# Mutating an antibody Fv against a Bacteroidota DUF6922 protein

The target was a DUF6922 domain-containing protein from Bacteroidota, possibly just one domain of it. Its site consisted of helices and adjoining loops, with charged side chains alongside hydrophobic ones.

Target sequence: MKKLRNSSQKPNLHPKFFWDTDIDKLDWQKAYLAVIARIIERGGQDEIDEIVYFYGYKKVIKAIRDEIHFLPDYAIDDALKFFPELEKEKMHCYLNRKDKPYHWI

Starting Fv: VH: EVQLVQSGAEVKKPGESLKISCKGSGYSFTDYVIAWVRQMPGKGLEWMGMIFIETSKTRYSPSFQGQVTISADKSITTAYLQWSSLKASDTAMYYCARAPSPIHYYLDYWGQGTLVTVSS VL: DIVMTQTPLSSPVTLGQPASISCRSSQSPPWRLRGYGLSWLQQRPGQPPRLLIYKLSNRASGVPDRFSGSGAGTDFTLKISRVEAEDVGVYYCMQADGALLTFGGGTKVEIK

Predicted structure:
């Protein structure tokens, strides 16, 4: 049984996903929304497994459903494949797209 | 030891209702997914649907949507498959199986099966 | 919908000889989920199914190393390097695409 990492640790994610960030200075606990969004957009199943392990399934699900306000259309579709419990019509990132479809394209 | 123990064989007539059960033990039941799989006599495996135990959300195969109801009772670590009105074509072996997480769907532990016979 | 096609339907094999079972999906999974949804099951006569291989090529606990899984794109293979008497049964591939699970039609392995 593998226990949850404490807040001083960092997730086991390759730096290539964070090319625009100084990952040595990143607060991984405060930046969880940005990290989760980045991995949904650019990661594979191994990276999805890692954010679920590091942050916990419930926190990740809540972030995707309620807290991340924008994902590209392909990433919304991929999130539903990675997390089939999600419901597209209840995700704020989907609902925000319907409110502003033209000038966000 | 992870176990899925299913309710006993059933002999029914067309039009009767039925609810069969799958009791999980040896693991944290609410952290996992339970799937139901049908095997008609002499035939292969067919996925019917699944339930996310913690939230009771369900996903059904298109072939079984509206034909059966999947549910669970967390307090007794039990998942259910039910029909409101059985047909002779429902005669089959029914398995429950566990997926190891809400994001991985390989079926790592299987129940022993429940034989349902529906005859007029 | 994804259709999983298994070949051969039946594979009679001499004890100690290899067996090879193919599974083809009608659609490639998304590039980022490739291989993760593919598993293989064994069903011995009169028994429930048993997981053999998960995530394309990983052996489940207690599965002998004579079983191996491989594949790419839409083409997947289960190999048994030396068939033993206890390997008699029906083998199924299964693909997961999100929550949608799809089984192949099965391949019967038998001793000739």
């Amino acid at each position: 049984m593998k226990k949850l990492r404490n807040s001083s640790q960092k997730p086991n994610l390759h730096p290539k996903f964070f090319w625009d960030t100084d990952i040595d200075k990143l607060d991984w606990q405060k930046a969880y929304l940005a990290v989760i969004a980045r991995i949904i957009e650019r990661g594979g199943q191994d990276e999805i497994d890692e954010i679920v392990y590091f942050y916990g399934y419930k926190k990740v699900i809540k972030a995707i459903r309620d807290e991340i306000h924008f994902l590209p259309d392909y990433a919304i579709d991929d999130a539903l494949k990675f997390f089939p419990e999600l419901e597209k019509e209840k995700m704020h990132c989907y609902l925000n797209r319907k409110d502003k479809p033209y000038h966000w394209i | 030891e992870v176990q899925l123990v299913q309710s006993g064989a059933e002999v029914k007539k067309p039009g009767e209702s039925l609810k069969i059960s799958c009791k999980g033990s040896g693991y944290s039941f609410t952290d996992y997914v339970i799937a139901w799989v049908r095997q008609m006599p002499g035939k292969g495996l067919e996925w019917m649907g699944m339930i996310f135990i913690e939230t009771s959300k369900t996903r059904y195969s298109p072939s079984f949507q509206g034909q059966v109801t999947i549910s669970a009772d967390k307090s007794i670590t039990t998942a259910y498959l039910q029909w409101s009105s059985l047909k002779a074509s429902d005669t089959a072996m029914y398995y429950c199986a566990r997926a190891p997480s809400p994001i991985h769907y390989y079926l790592d532990y299987w129940g022993q099966g429940t034989l349902v016979t529906v005859s007029s | 919908d994804i259709v999983m096609t298994q070949t051969p339907l039946s594979s009679p094999v001499t004890l100690g000889q290899p067996a090879s079972i193919s599974c083809r999906s009608s659609q490639s999974p998304p590039w980022r989920l490739r291989g993760y949804g593919l598993s293989w099951l064994q069903q011995r006569p009169g028994q429930p199914p048993r997981l053999l291989i998960y995530k394309l090529s990983n052996r489940a606990s207690g599965v002998p190393d004579r079983f191996s899984g491989s594949g790419a794109g839409t083409d997947f293979t289960l190999k048994i390097s030396r068939v033993e008497a206890e390997d008699v049964g029906v083998y199924y591939c299964m693909q997961a695409d999100g929550a949608l699970l799809t089984f192949g039609g099965g391949t019967k392995v038998e001793i000739k």

All structures were modelled, and whether a mutation helped, hurt or left binding alone was computed rather than measured. HC and LC mark the antibody's heavy and light chains, and residues without either label belong to the target. Numbering is sequential along each chain. Each design was made from, and compared with, the parent sequence, meaning the best one up to that point.

## 1. HC F52->Y

For HC F52->Y, the predicted call was far worse. The CDR-H2 phenylalanine had rested against target P84 and E85, whereas the tyrosine variant could not be placed reliably. Tyrosine adds only a hydroxyl, so this spot may have lacked room or a partner for a polar group.

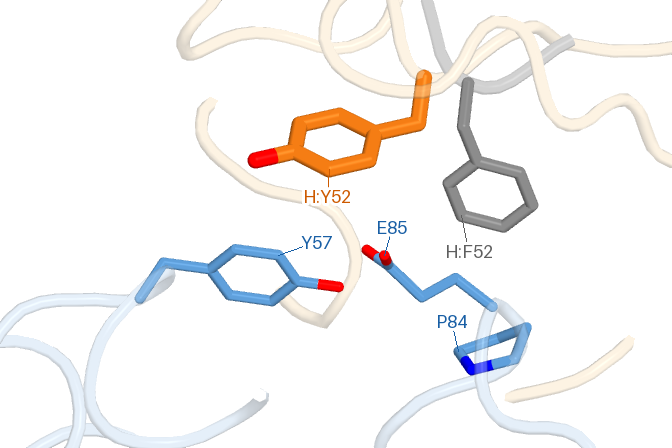
HC F52->Y, with the old side chain in gray, the new one in orange, and target Y57, P84 and E85 in blue. Each close-up shows one of several predicted models, with close polar atoms joined by dashes; some don't hold up in repeat predictions, and the text doesn't count them.

## 2. LC L33->R

Predicted binding, given LC L33->R, rose. Both side chains lay against target K81 and F82 from CDR-L1, so the contacts did not explain the gain. Arginine may have kept the packing through its aliphatic stem while suiting the acidic surface nearby. This became the parent sequence.

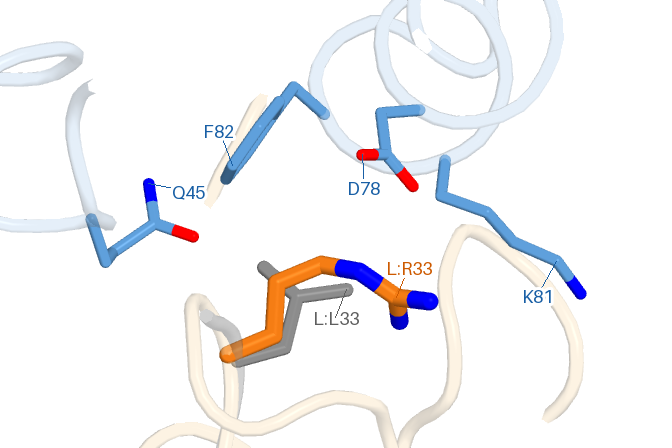
LC L33->R beside target Q45, D78, K81 and F82.

## 3. HC I103->K

Variant HC I103->K showed a large loss of predicted affinity. The CDR-H3 isoleucine had nestled against target V52, Y57 and F83, and with lysine no dependable binding arrangement emerged. Burying a charge in that hydrophobic patch was probably too costly.

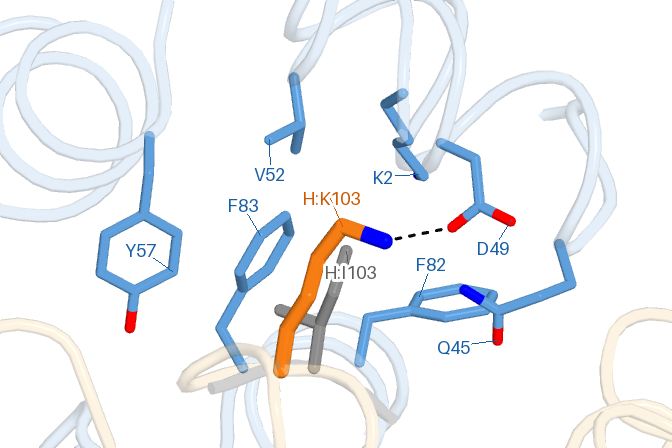
HC I103->K with target residues including V52, Y57 and F83.

## 4. HC Y27->W

The computed call on HC Y27->W was no real difference. Neither ring made lasting contact with the target from this CDR-H1 position, which likely explained the indifference. The tyrosine stayed.

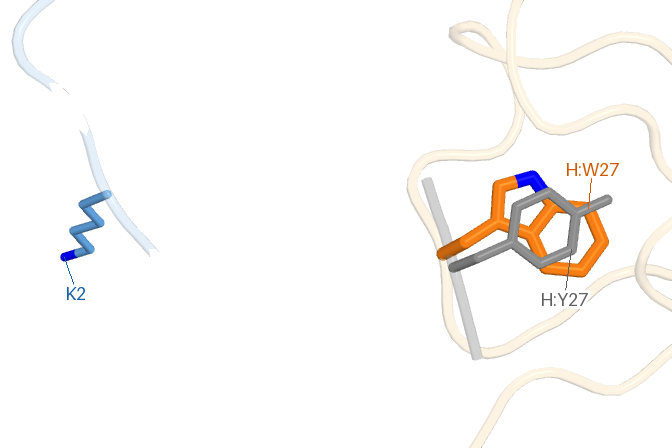
HC Y27->W shown with target K2.

## 5. LC K55->R

With LC K55->R, modelled binding dropped. The CDR-L2 lysine had formed a salt bridge with target D49. Arginine bridged to D46 as well, but LC Y36 lost its hydrogen bond to D46. The added ion pair may have displaced a more useful interaction, and the lysine was kept.

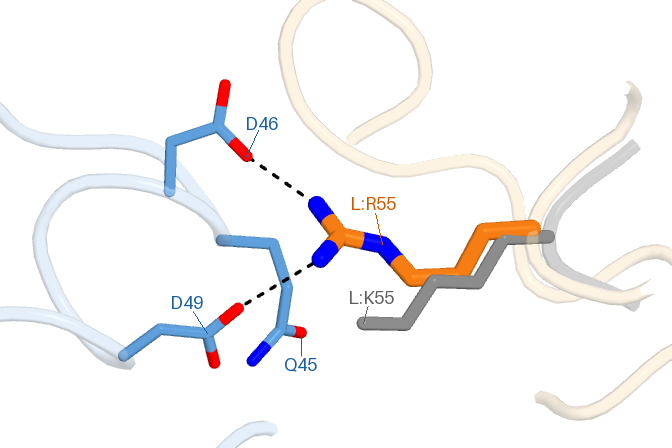
LC K55->R near target Q45, D46 and D49.

## 6. LC R33->D

Variant LC R33->D lost predicted affinity. Aspartate gave up the packing on target K81 and F82 and found no stable replacement. Next door, LC R32 gained a hydrogen bond to the backbone of E41 but lost those to the backbones of I39 and Q45, while HC K57 stopped packing against E87. Unlike leucine or arginine, aspartate was probably too short and polar to cover this surface, and target D78 may have repelled it.

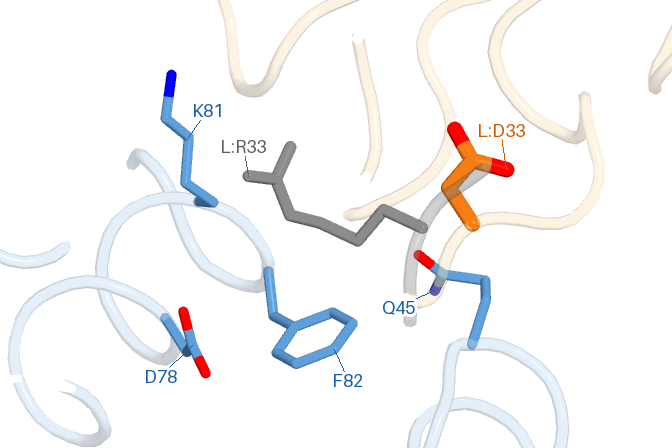
LC R33->D beside target Q45, D78, K81 and F82.

## 7. HC D31->F

For HC D31->F, the prediction came back worse. This CDR-H1 position had no persistent target contact before or after. Elsewhere, LC R33 gained a salt bridge with D78 and HC K57 lost its packing on E87. Those shifts did not clearly account for the decline.

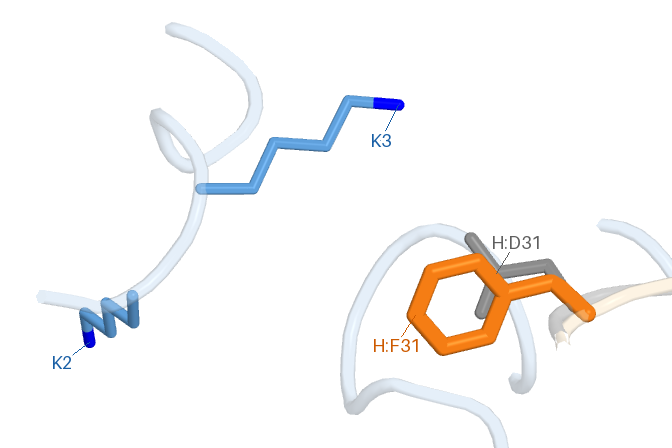
HC D31->F shown with target K2 and K3.

## 8. LC Y36->R

Expected binding fell with LC Y36->R. The CDR-L1 tyrosine had leaned on target Q45 and D46 and hydrogen-bonded to D46. Arginine kept the Q45 packing and formed a salt bridge with D46, while LC R33 gained a hydrogen bond to the K81 backbone. The ring's fit was apparently worth more than an ion pair from a flexible side chain.

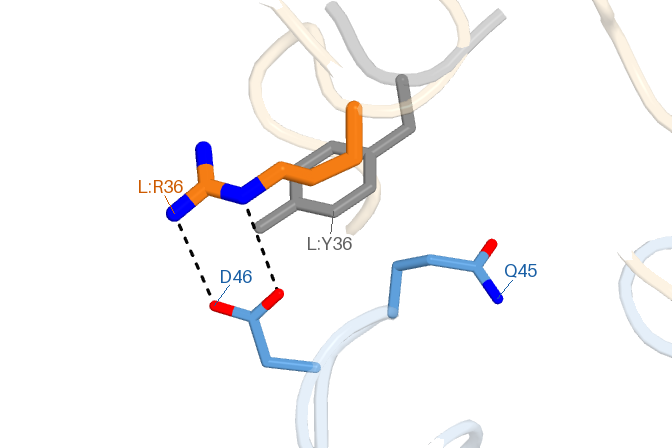
LC Y36->R next to target Q45 and D46.

## 9. HC Y32->F

Variant HC Y32->F came out near parity in predicted affinity. Neither residue engaged the target consistently from CDR-H1, so the hydroxyl seemed dispensable. The parent sequence was unchanged.

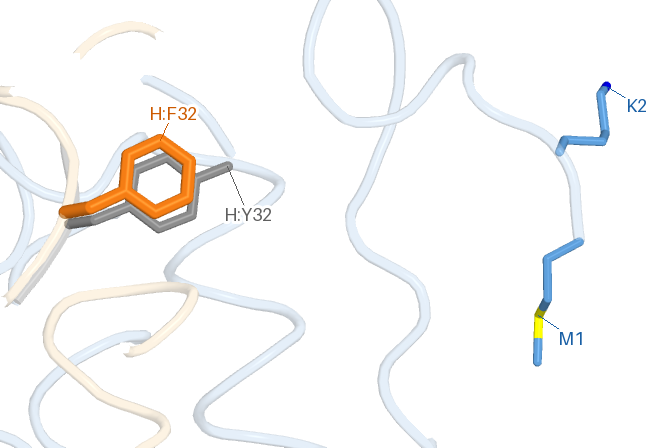
HC Y32->F shown with target M1 and K2.

## 10. HC T55->S

On HC T55->S, the computed call was better. The CDR-H2 threonine had both hydrogen-bonded to target E85 and pressed against it, while serine kept just the hydrogen bond. Removing the methyl group may have eased crowding around the glutamate. The mutation joined LC L33->R in the parent sequence.

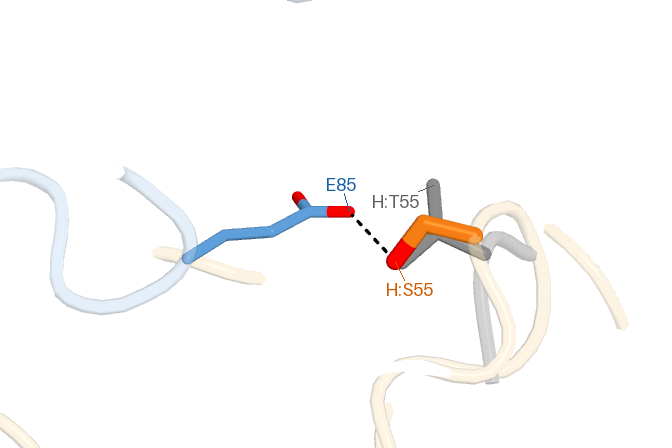
HC T55->S next to target E85.

## 11. HC Y105->L

Modelled binding, given HC Y105->L, rose. Leucine sat against target P84 from CDR-H3, as tyrosine had. Elsewhere, HC K57 came close to the like-charged R65, LC R32 lost its hydrogen bond to the I39 backbone, and LC R34 lost a salt bridge with D46. None of that explained an improvement, although a compact aliphatic side chain might have fitted the proline better. The leucine was carried forward.

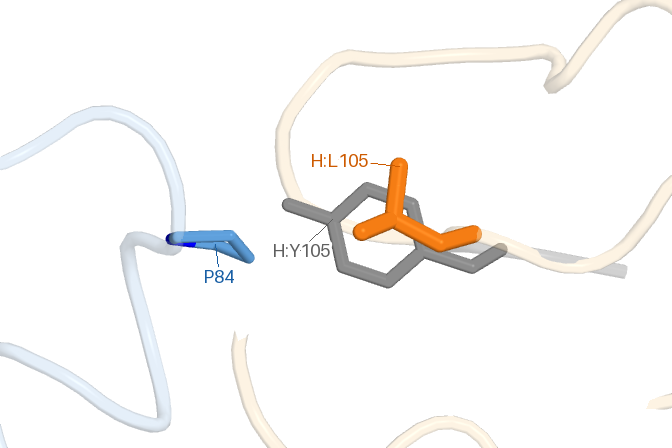
HC Y105->L next to target P84.

## 12. HC F52->K

Variant HC F52->K suffered a large loss in predicted affinity. Phenylalanine had covered target P84 and E85, and the lysine variant yielded no trustworthy model of the complex, despite the prospect of pairing with E85. Together with the tyrosine result, this suggested a need for a nonpolar, closely fitting side chain.

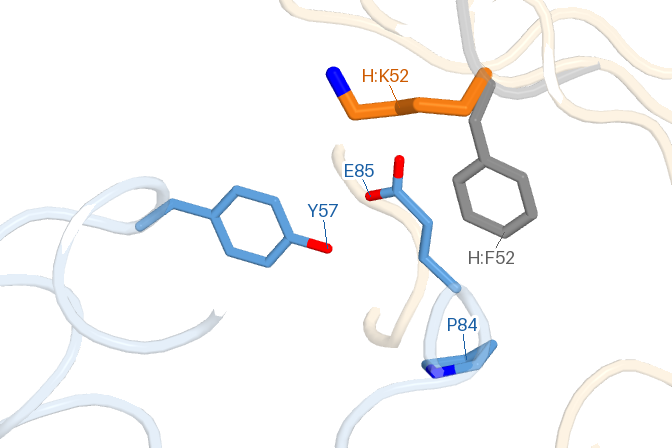
HC F52->K laid onto the parent sequence's pose, with target Y57, P84 and E85.

## 13. HC K57->H

For HC K57->H, the predicted call was about the same. Histidine kept this CDR-H2 position's packing on target E85, but shed both the salt bridge with E87 and the close approach to R65. The lost attraction and the relieved repulsion may have cancelled. The parent sequence kept its lysine.

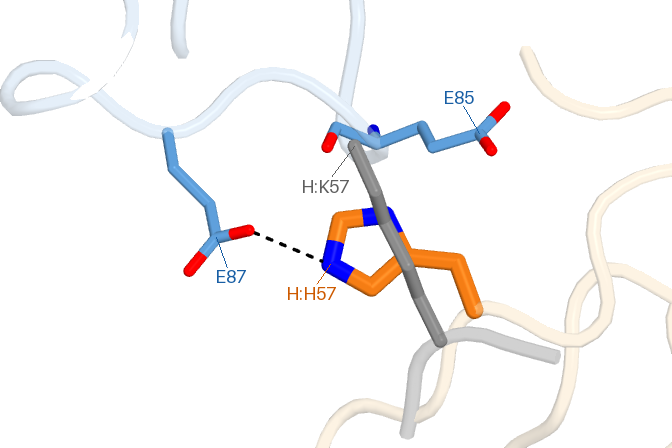
HC K57->H beside target E85 and E87.

## 14. LC G98->M

Computed binding dropped sharply with LC G98->M. The CDR-L3 glycine had only grazed target L80, K81 and P84. Methionine packed against L80 and K81, and LC R32 regained its hydrogen bond to the I39 backbone, but LC D97 lost its packing and salt bridge with K81. The added bulk probably pushed that pair apart or distorted a loop that relied on glycine.

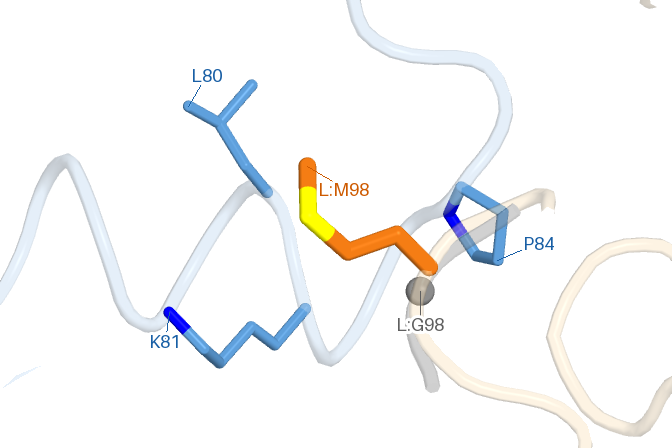
LC G98->M near target L80, K81 and P84.

## 15. HC S55->M

Variant HC S55->M gave a loss of predicted affinity. Serine's hydrogen bond to target E85 disappeared, and methionine merely brushed R65 and E85. HC K57 also traded one like-charged neighbor, R65, for another, K90. Across threonine, serine and methionine, a small hydroxyl side chain appeared to suit E85 best.

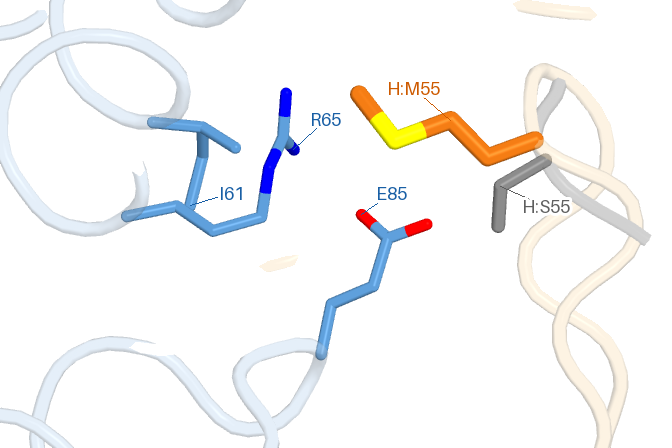
HC S55->M near target I61, R65 and E85.

## The best design and what the target favored

The best design combined LC L33->R, HC T55->S and HC Y105->L. It was predicted to bind far better than the starting Fv, with a confidently modelled interface.

Final Fv: VH: EVQLVQSGAEVKKPGESLKISCKGSGYSFTDYVIAWVRQMPGKGLEWMGMIFIESSKTRYSPSFQGQVTISADKSITTAYLQWSSLKASDTAMYYCARAPSPIHLYLDYWGQGTLVTVSS VL: DIVMTQTPLSSPVTLGQPASISCRSSQSPPWRRRGYGLSWLQQRPGQPPRLLIYKLSNRASGVPDRFSGSGAGTDFTLKISRVEAEDVGVYYCMQADGALLTFGGGTKVEIK

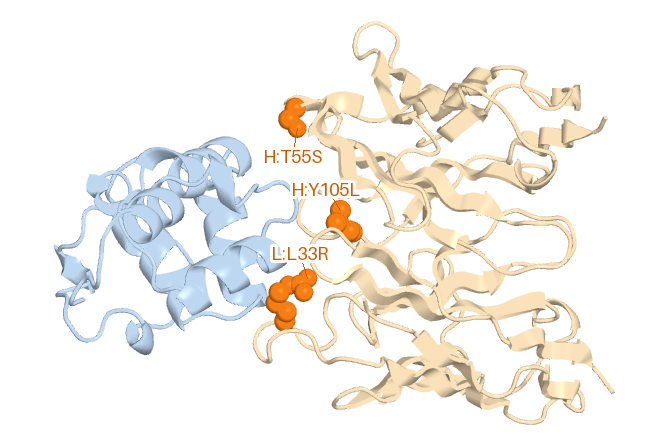
The whole final complex, with the target in pale blue, the Fv in pale orange and the side chains that differ from the start as orange spheres.

The predictions favored well-fitted nonpolar side chains over the target's hydrophobic surface. HC I103 met V52, Y57 and F83, with HC P102 also on Y57, while HC F52, HC L105 and LC A99 gathered around P84.

Around these, they favored specific polar partners. HC S55 hydrogen-bonded to E85, HC R59 to the backbone from P84 to L86, HC H104 to D49 and LC Y36 to D46. Salt bridges joined HC E54 to K58, LC D97 to K81 and LC R32 to D78, and LC R32 also held the backbone at I40, E41, G43 and Q45. Several of these positions were never mutated, so their importance rested on contacts alone. A long side chain did best at LC R33, which lay across K81 and F82 and, in the final model, hydrogen-bonded to Q45.

The predictions disfavored lysine in place of HC I103 or HC F52, even an added hydroxyl on the latter, bulk at LC G98 or HC S55, aspartate in place of LC R33 and, for unclear reasons, phenylalanine at HC D31. They also preferred keeping the LC Y36 hydrogen bond to D46 over trading it for an arginine salt bridge.